Nanobody Replacements Against a Bacterial Cytidine Deaminase: Questions and Answers

A phenylalanine on a strand is the most distinctive residue of this site: the bulkiest hydrophobic side chain there, with alanine and valine as near neighbours. Around it lie a helix offering lysine, valine, glutamine, methionine and aspartate, a second helix with a lysine and a glutamate, and loops that include the start of the chain. The target is a bacterial cytidine deaminase, an enzyme that converts cytidine to uridine. The binder is a nanobody, whose three variable loops are called CDR1, CDR2 and CDR3.

Every structure and every outcome below is computed, not measured in a laboratory. Each variant is compared with the template, the best design so far. Residues are numbered sequentially along each chain shown.

Target sequence: MLINDKVLLQMANDARKNAYCPYSKFPVGAALLCSDGAVFTGVNVENAVNGLSICAERTAIFKAISEGHHDFVKLAVSCASDACRPCGACRQVIFEHAPEIEILMGNPDGSFVRTTIRDLLPEAFERPG
Starting design: QVQLQESGGGLEQPGGSLRLSCATSGVYSRDYVGGWYRQAPGKQRELVATFVGEEDAVYADFVEGRFTISRDNAKNTVYLQMNGLRPEDTAVYYCHAVMPGKRSSVLRAYWGQGTQVTVSS

A model of the two together, with the target as the first chain:
Amino acid sequence: MLINDKVLLQMANDARKNAYCPYSKFPVGAALLCSDGAVFTGVNVENAVNGLSICAERTAIFKAISEGHHDFVKLAVSCASDACRPCGACRQVIFEHAPEIEILMGNPDGSFVRTTIRDLLPEAFERPG
Amino acid sequence: QVQLQESGGGLEQPGGSLRLSCATSGVYSRDYVGGWYRQAPGKQRELVATFVGEEDAVYADFVEGRFTISRDNAKNTVYLQMNGLRPEDTAVYYCHAVMPGKRSSVLRAYWGQGTQVTVSS
């Protein structure tokens, strides 16, 4: 009994207006749905030192974890590109915390491409056991 | 705890109208979601219409312009005006909100108890 996919994507899209992206000029929004119905939004927060920039997906995930939520079922990502894709670093962070998560990659017209983190990051790094 | 109270359901004829209301103990705002889902017997609960943020409303395709969502922020109430009712609109209609809990800053989904809408065939 969870939020509709189009609604979750629209929450990601609405969040974009709060992005801090003076260097790329490319706002990205994310909306992270937890199994208990909690939702955490995120936006990219850039830094002049590129390695210190934080993507929307990581912002949402880190916010959720810091509030004690760990069971993530769906992540929507919105930006101006077709099938808005997480970057490689964000894919690794998503995999670490939610290896079974479904991802909605938004299109500018409000539709989306549905995938999973396992499809986006096959053979993901895991610590040897 | 946030509480949602629906009203306005009932029995109607095809082509008729109903207006559903949902009052909440929380405050609807630009950062919250508030609207309506429905569940017919044996079916999954599906979106009907909801606000997302400030003034954006999302409607399911099956609404086809027949339903209109609105809100009164002074009364913390969301409305669903249902026109052109069809037998397939028969379902339990649930108020839904995403907002902070009374003692938390975490956004959570809240659901009403549901109100039955029946459209005769």

In the starting model, the binder's CDR3 runs along target residues Ala38 to Phe40, its CDR2 faces the helix bearing Val7, Gln10 and Met11, and its framework residue Asp61 forms a salt bridge with the target's Lys6.

1. Q: The starting design is the template. In CDR3, what does A109L do, putting a larger hydrophobic side chain near the target's Gly37?
A: It is predicted to be neutral, so the template stays. Ala109 makes only marginal contact with Gly37. Leu109 comes near Met1, Leu2 and Ile3 as well, but just as loosely, while the binder's Val58 gains packing on Lys6. Extra hydrophobic bulk probably adds little when it finds no firm contact.

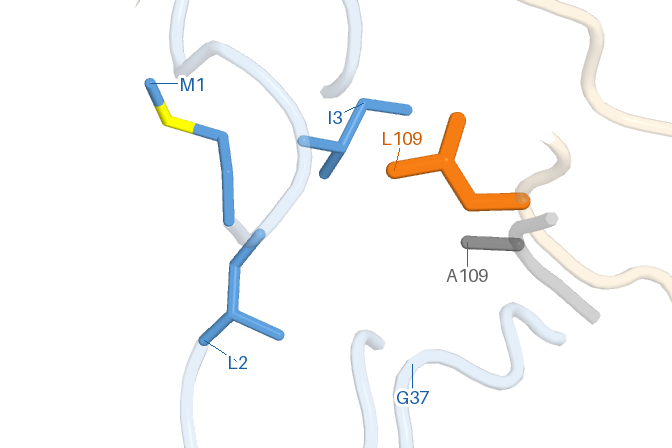
Close-up of A109L, with the old side chain gray, the new one orange and the target's Met1, Leu2, Ile3 and Gly37 blue. Dashes in these pictures mark polar contacts in a single prediction; the text counts only contacts that most of the models share.

2. Q: Two CDR3 replacements now come together, V106M + A109P. How does the pair fare?
A: The variant ranks higher and becomes the template. Val106 packs against the target's Phe40, Glu67 and His69; Met106 keeps Phe40 and His69 and swaps Glu67 for Ala38. Pro109 packs on Gly37, which Ala109 hardly reaches, and the binder's Arg103 now packs on Glu67. A longer hydrophobic side chain plausibly suits Ala38 and Phe40, but the two replacements were not separated, so neither earns the credit alone.

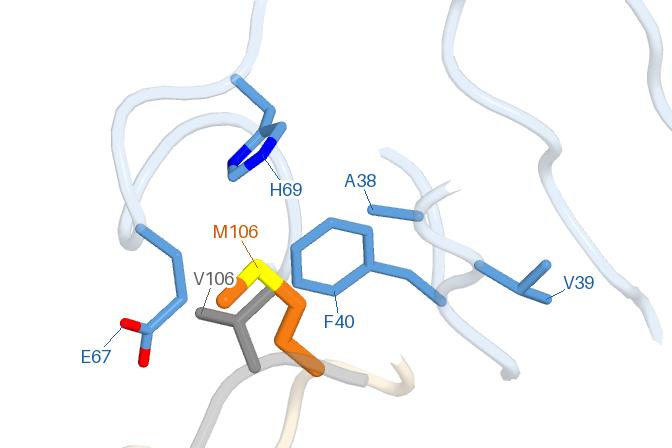
Close-up of V106M, with the target's Ala38, Val39, Phe40, Glu67 and His69.

3. Q: Leu107, in the middle of CDR3, sits beside the target's Val39. What follows from L107Y?
A: This replacement is predicted to be neutral, and the template is unchanged. Both residues pair backbone to backbone with Val39 and pack on it, and Tyr107 adds Met11 and Thr41. Elsewhere, Val58 loses Gln10, Arg103 loses Glu67 and Met106 loses Ala38. The new aromatic contacts may simply be offset by those losses.

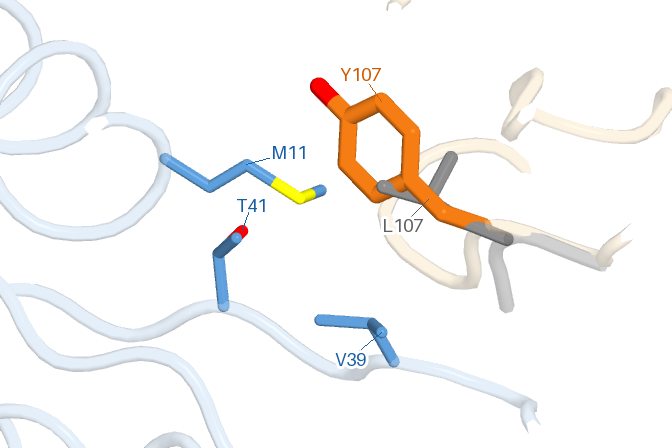
Close-up of L107Y, with the target's Met11, Val39 and Thr41.

4. Q: V52I + R103K pairs a slightly larger hydrophobic residue in CDR2 with a swap of one positive charge for another in CDR3. Where does the variant rank?
A: It ranks far lower, and the template stays. Val52 packs on the target's Gln10 and Met11, and Arg103 on Glu67. For the variant, the model settles on no reliable placement against the target, so there are no new contacts to compare. Both replacements look conservative, and nothing here shows which one does the harm, or why.

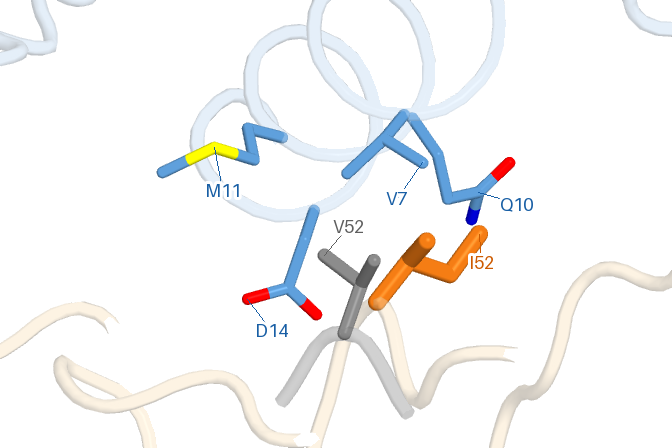
Close-up of V52I, the variant laid onto the earlier design's pose, with the target's Val7, Gln10, Met11 and Asp14.

5. Q: In CDR1, V33S replaces a hydrophobic side chain facing the target's Met11 with a small polar one. What is the result?
A: It ranks higher and is carried forward as the new template. Ser33 gives up most of the packing on Met11, keeping only loose contact there and with Val7. Its neighbour Tyr32 now packs on Met11 and Asp14 and hydrogen-bonds to Asp14, though Arg103 loses Glu67. The smaller serine may leave room for the tyrosine, whose ring and hydroxyl suit this mixed hydrophobic and polar patch.

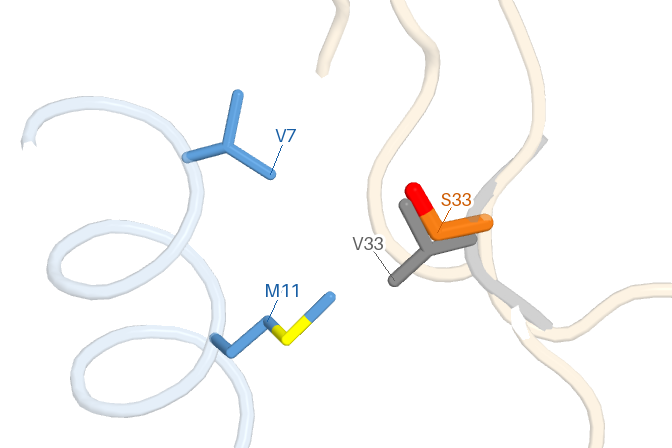
Close-up of V33S, with the target's Val7 and Met11.

6. Q: Ser104, in CDR3, lies near the target's negatively charged Glu67. Does S104R, which brings in a positive charge, help?
A: No; it ranks far lower, and the template is kept. Ser104 hydrogen-bonds to Glu67, whereas Arg104 holds no steady contact with the target. The neighbouring Arg103 does gain a salt bridge with Glu67, but the backbone hydrogen bond from Ser105 to Glu67 disappears, as does Val58's packing on Val7. A likely reason is that a large charged side chain fits poorly where a small polar one sat.

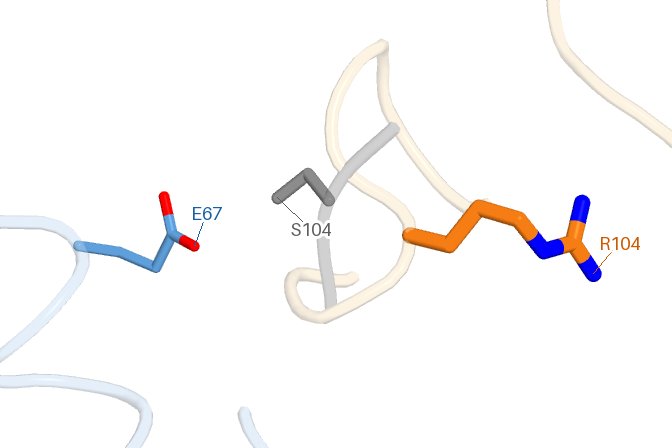
Close-up of S104R, with the target's Glu67.

7. Q: E55R + R108K reverses a charge in CDR2 and shortens a positive side chain in CDR3. How does this variant compare?
A: It ranks lower, leaving the template in place. Residue 55 has no steady target contact before or after. Arg108 is only loosely near the target's Asp36 and His69 in this template, and Lys108 loses even that. These small differences do not explain the result, and the two replacements cannot be told apart.

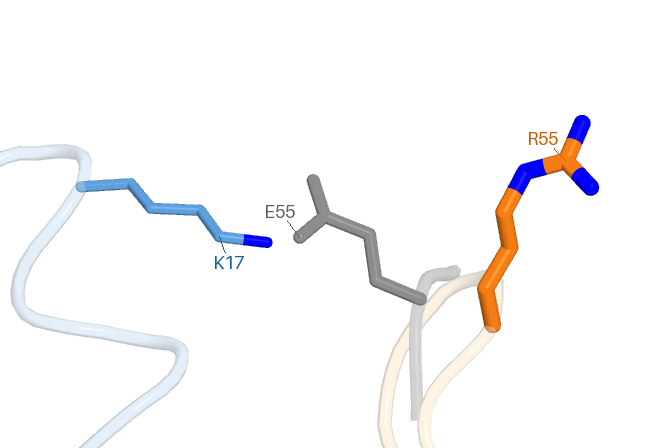
Close-up of E55R, with the target's Lys17.

8. Q: L107Y returns, now in a template that carries Ser33. Is the outcome the same as before?
A: No; this time it ranks lower, and the template remains. Tyr107 keeps the backbone pairing with Val39 and packs on Met11 and Thr41, but loses the packing on Val39. Ser33, Val52 and Val98 gain contacts with Val7, Lys6 and Ile3 respectively, while Tyr37 loses packing on Asn4, and Leu47 and Thr50 both lose Val7. The larger aromatic ring seems to buy its contacts at the expense of others.

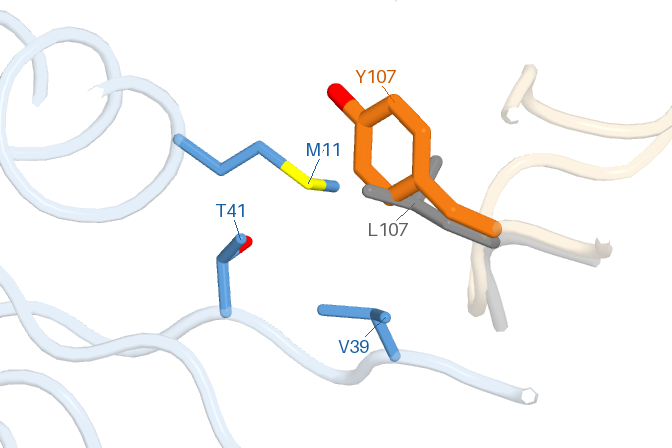
Close-up of L107Y in the later template, with the target's Met11, Val39 and Thr41.

9. Q: Met106 lies against the target's Phe40. What does M106W do, placing a large aromatic ring there?
A: It ranks far lower, so methionine stays in the template. Trp106 keeps Ala38, Phe40 and His69 and even adds Glu67. The loss is at a distance: Tyr32 no longer packs on Met11 or Asp14, nor hydrogen-bonds to Asp14. The bulk of tryptophan may be tolerated locally only by disturbing the fit elsewhere.

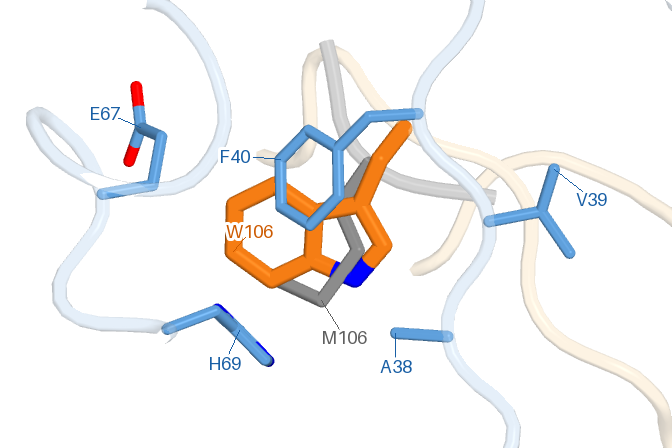
Close-up of M106W, with the target's Ala38, Val39, Phe40, Glu67 and His69.

10. Q: Val98, in CDR3, faces the target's Met11. What comes of V98L, a slightly larger hydrophobic replacement?
A: It is predicted to be beneficial and gives a new template. Val98 packs on Met11 alone; Leu98 keeps that contact and adds Val39. Pro109 also gains packing on Ala38. The modest increase in size probably lets one side chain cover two hydrophobic neighbours.

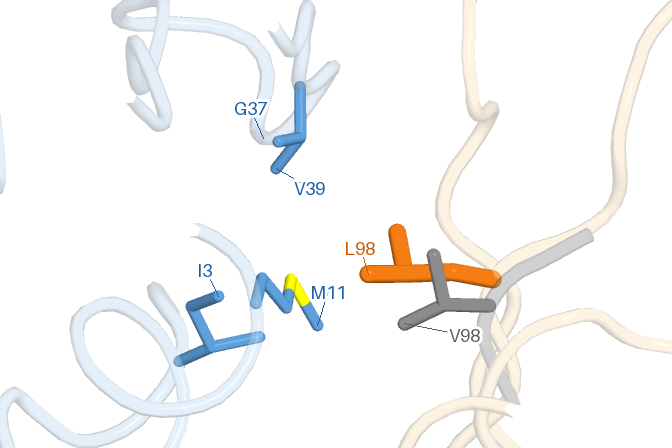
Close-up of V98L, with the target's Ile3, Met11, Gly37 and Val39.

11. Q: With Leu98 in the template, S104R is tried again. Does the new background change its fate?
A: The variant still ranks lower, though not by as wide a margin as before, and the template holds. Arg104 again finds no steady contact, and the hydrogen bonds to Glu67 from Ser104 and from the backbone of Ser105 are lost. Arg103 again gains its salt bridge with Glu67, and Leu98 packs on Ile3. As before, the size and charge of arginine appear ill suited to position 104.

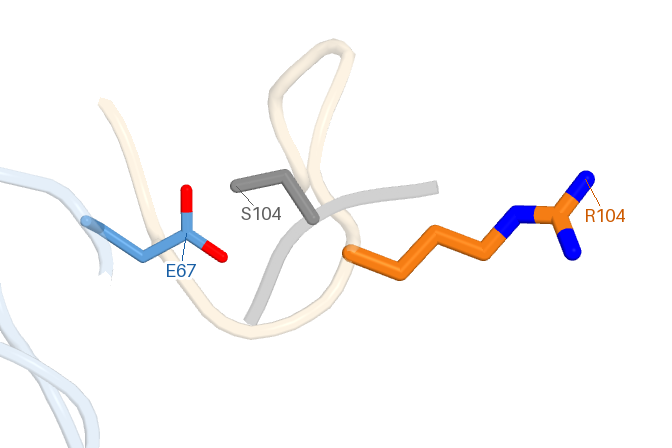
Close-up of S104R in the later template, with the target's Glu67.

12. Q: Val58, in CDR2, touches the target's Lys6, Val7 and Gln10. How does V58L score?
A: It ranks lower, and valine is retained in the template. Leu58 keeps Val7 and Gln10 but drops Lys6. Nearby, Arg45 loses packing on Met1, and Asp56 loses packing on Gln10. The larger side chain apparently fits less well here, despite being just as hydrophobic in character.

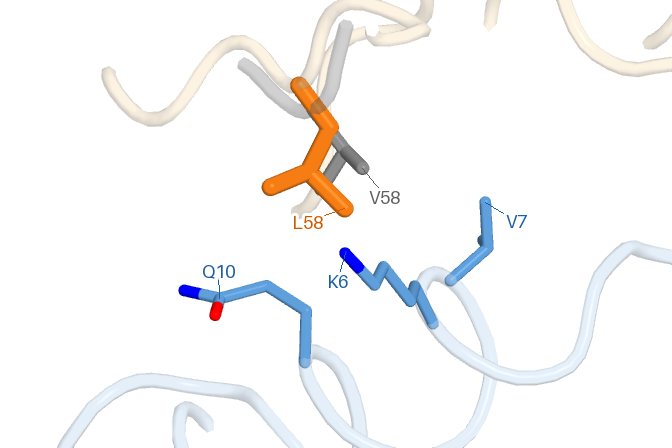
Close-up of V58L, with the target's Lys6, Val7 and Gln10.

13. Q: Tyr32, in CDR1, sits by the target's Met11 and Asp14. What does Y32I change?
A: It is predicted to be deleterious, and the template keeps its tyrosine. Tyr32 packs on both residues and hydrogen-bonds to Asp14; Ile32 makes no steady contact with the target. Leu98 gains packing on Ile3, evidently too little to compensate. Isoleucine has no polar group to offer Asp14, which probably accounts for part of the loss.

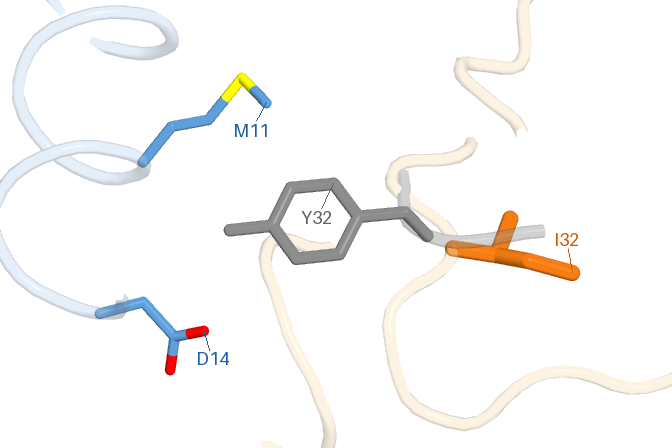
Close-up of Y32I, with the target's Met11 and Asp14.

14. Q: E55D, in CDR2, shortens an acidic side chain while keeping its charge. Does the ranking move?
A: Hardly at all: the replacement is predicted to be neutral, and the template stays. Neither Glu55 nor Asp55 has a steady contact with the target, and the charge is the same, so a flat result is unsurprising.

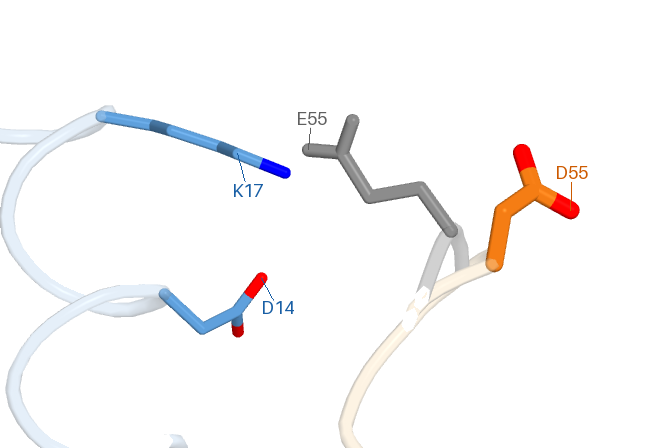
Close-up of E55D, with the target's Asp14 and Lys17.

15. Q: Ser105, in CDR3, lies near the target's Glu67. What happens with S105G, which removes its side chain?
A: The variant ranks about level with the template, which is retained. Ser105 hydrogen-bonds to Glu67 through both backbone and side chain; Gly105 has only loose contact with Val39 and Phe40, and Ser104 loses its own bond to Glu67. The contacts do not explain why so much can go at so little predicted cost. They do suggest that lost hydrogen bonds alone are not what makes S104R rank lower.

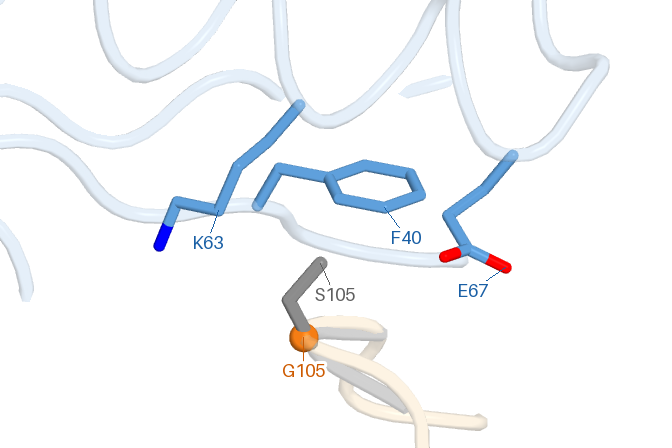
Close-up of S105G, with the target's Phe40, Lys63 and Glu67.

16. Q: Asp56, in CDR2, meets the target's Gln10. Does D56Q, which removes the negative charge, matter?
A: It is predicted to be neutral, and the template does not change. Asp56 hydrogen-bonds to Gln10 and packs on it, while Gln56 only grazes it. Asp56 sits close to the target's like-charged Asp14 in the starting model, so shedding that charge may offset the lost contact.

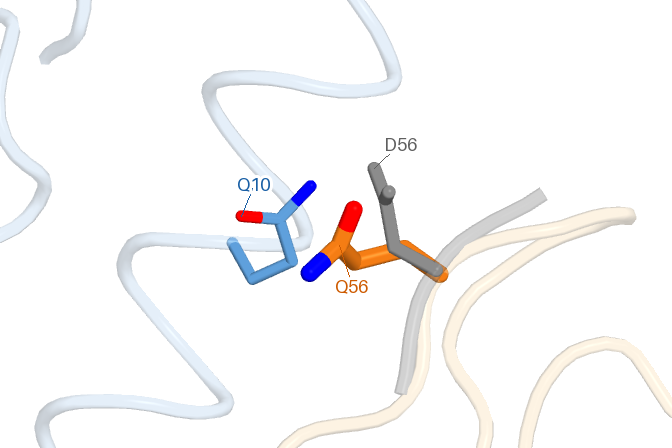
Close-up of D56Q, with the target's Gln10.

The overall best is therefore the template that carries V33S + V98L + V106M + A109P. It ranks far higher than the starting design, and the model is confident of its predicted interface.

Final design: QVQLQESGGGLEQPGGSLRLSCATSGVYSRDYSGGWYRQAPGKQRELVATFVGEEDAVYADFVEGRFTISRDNAKNTVYLQMNGLRPEDTAVYYCHALMPGKRSSMLRPYWGQGTQVTVSS

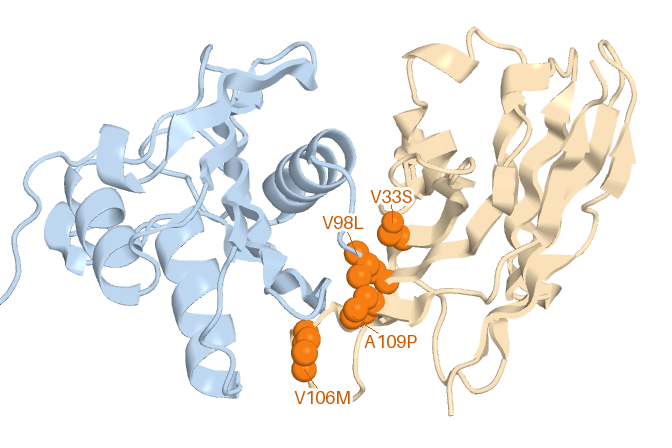
The whole final complex, target pale blue and binder pale orange, with the side chains that differ from the start as orange spheres.

What does this target want from a binder? The predictions favor a CDR3 with fitted, medium-sized hydrophobic side chains along the strand. Leucine at 98 covers Met11 and Val39, and methionine at 106 suits Ala38 and Phe40 far better than tryptophan does. Proline at 109 packs on Gly37 and Ala38, but it arrived with methionine, so their separate worth is unknown. Leucine at 107 is the safer choice, since tyrosine is neutral in one template and lower in another.

Against the first helix, the predictions favor tyrosine at 32, touching Met11 and Asp14, beside a small serine at 33. Valine at 58 is preferred to leucine. Asp61, which pairs with Lys6, and the framework contacts of Tyr37, Arg45, Leu47 and Trp111 around the start of the target chain recur in the final model, but none was varied.

Near Glu67, a small serine at 104 is favored and arginine is best avoided, even though the glutamate is negatively charged. Positions 55, 56 and 105 tolerate the conservative or smaller replacements tried alone. The pairs V52I + R103K and E55R + R108K are best avoided as pairs; which member is at fault remains open. The broader lesson is to judge a replacement by the whole interface, because a side chain can gain contacts of its own while the design ranks lower.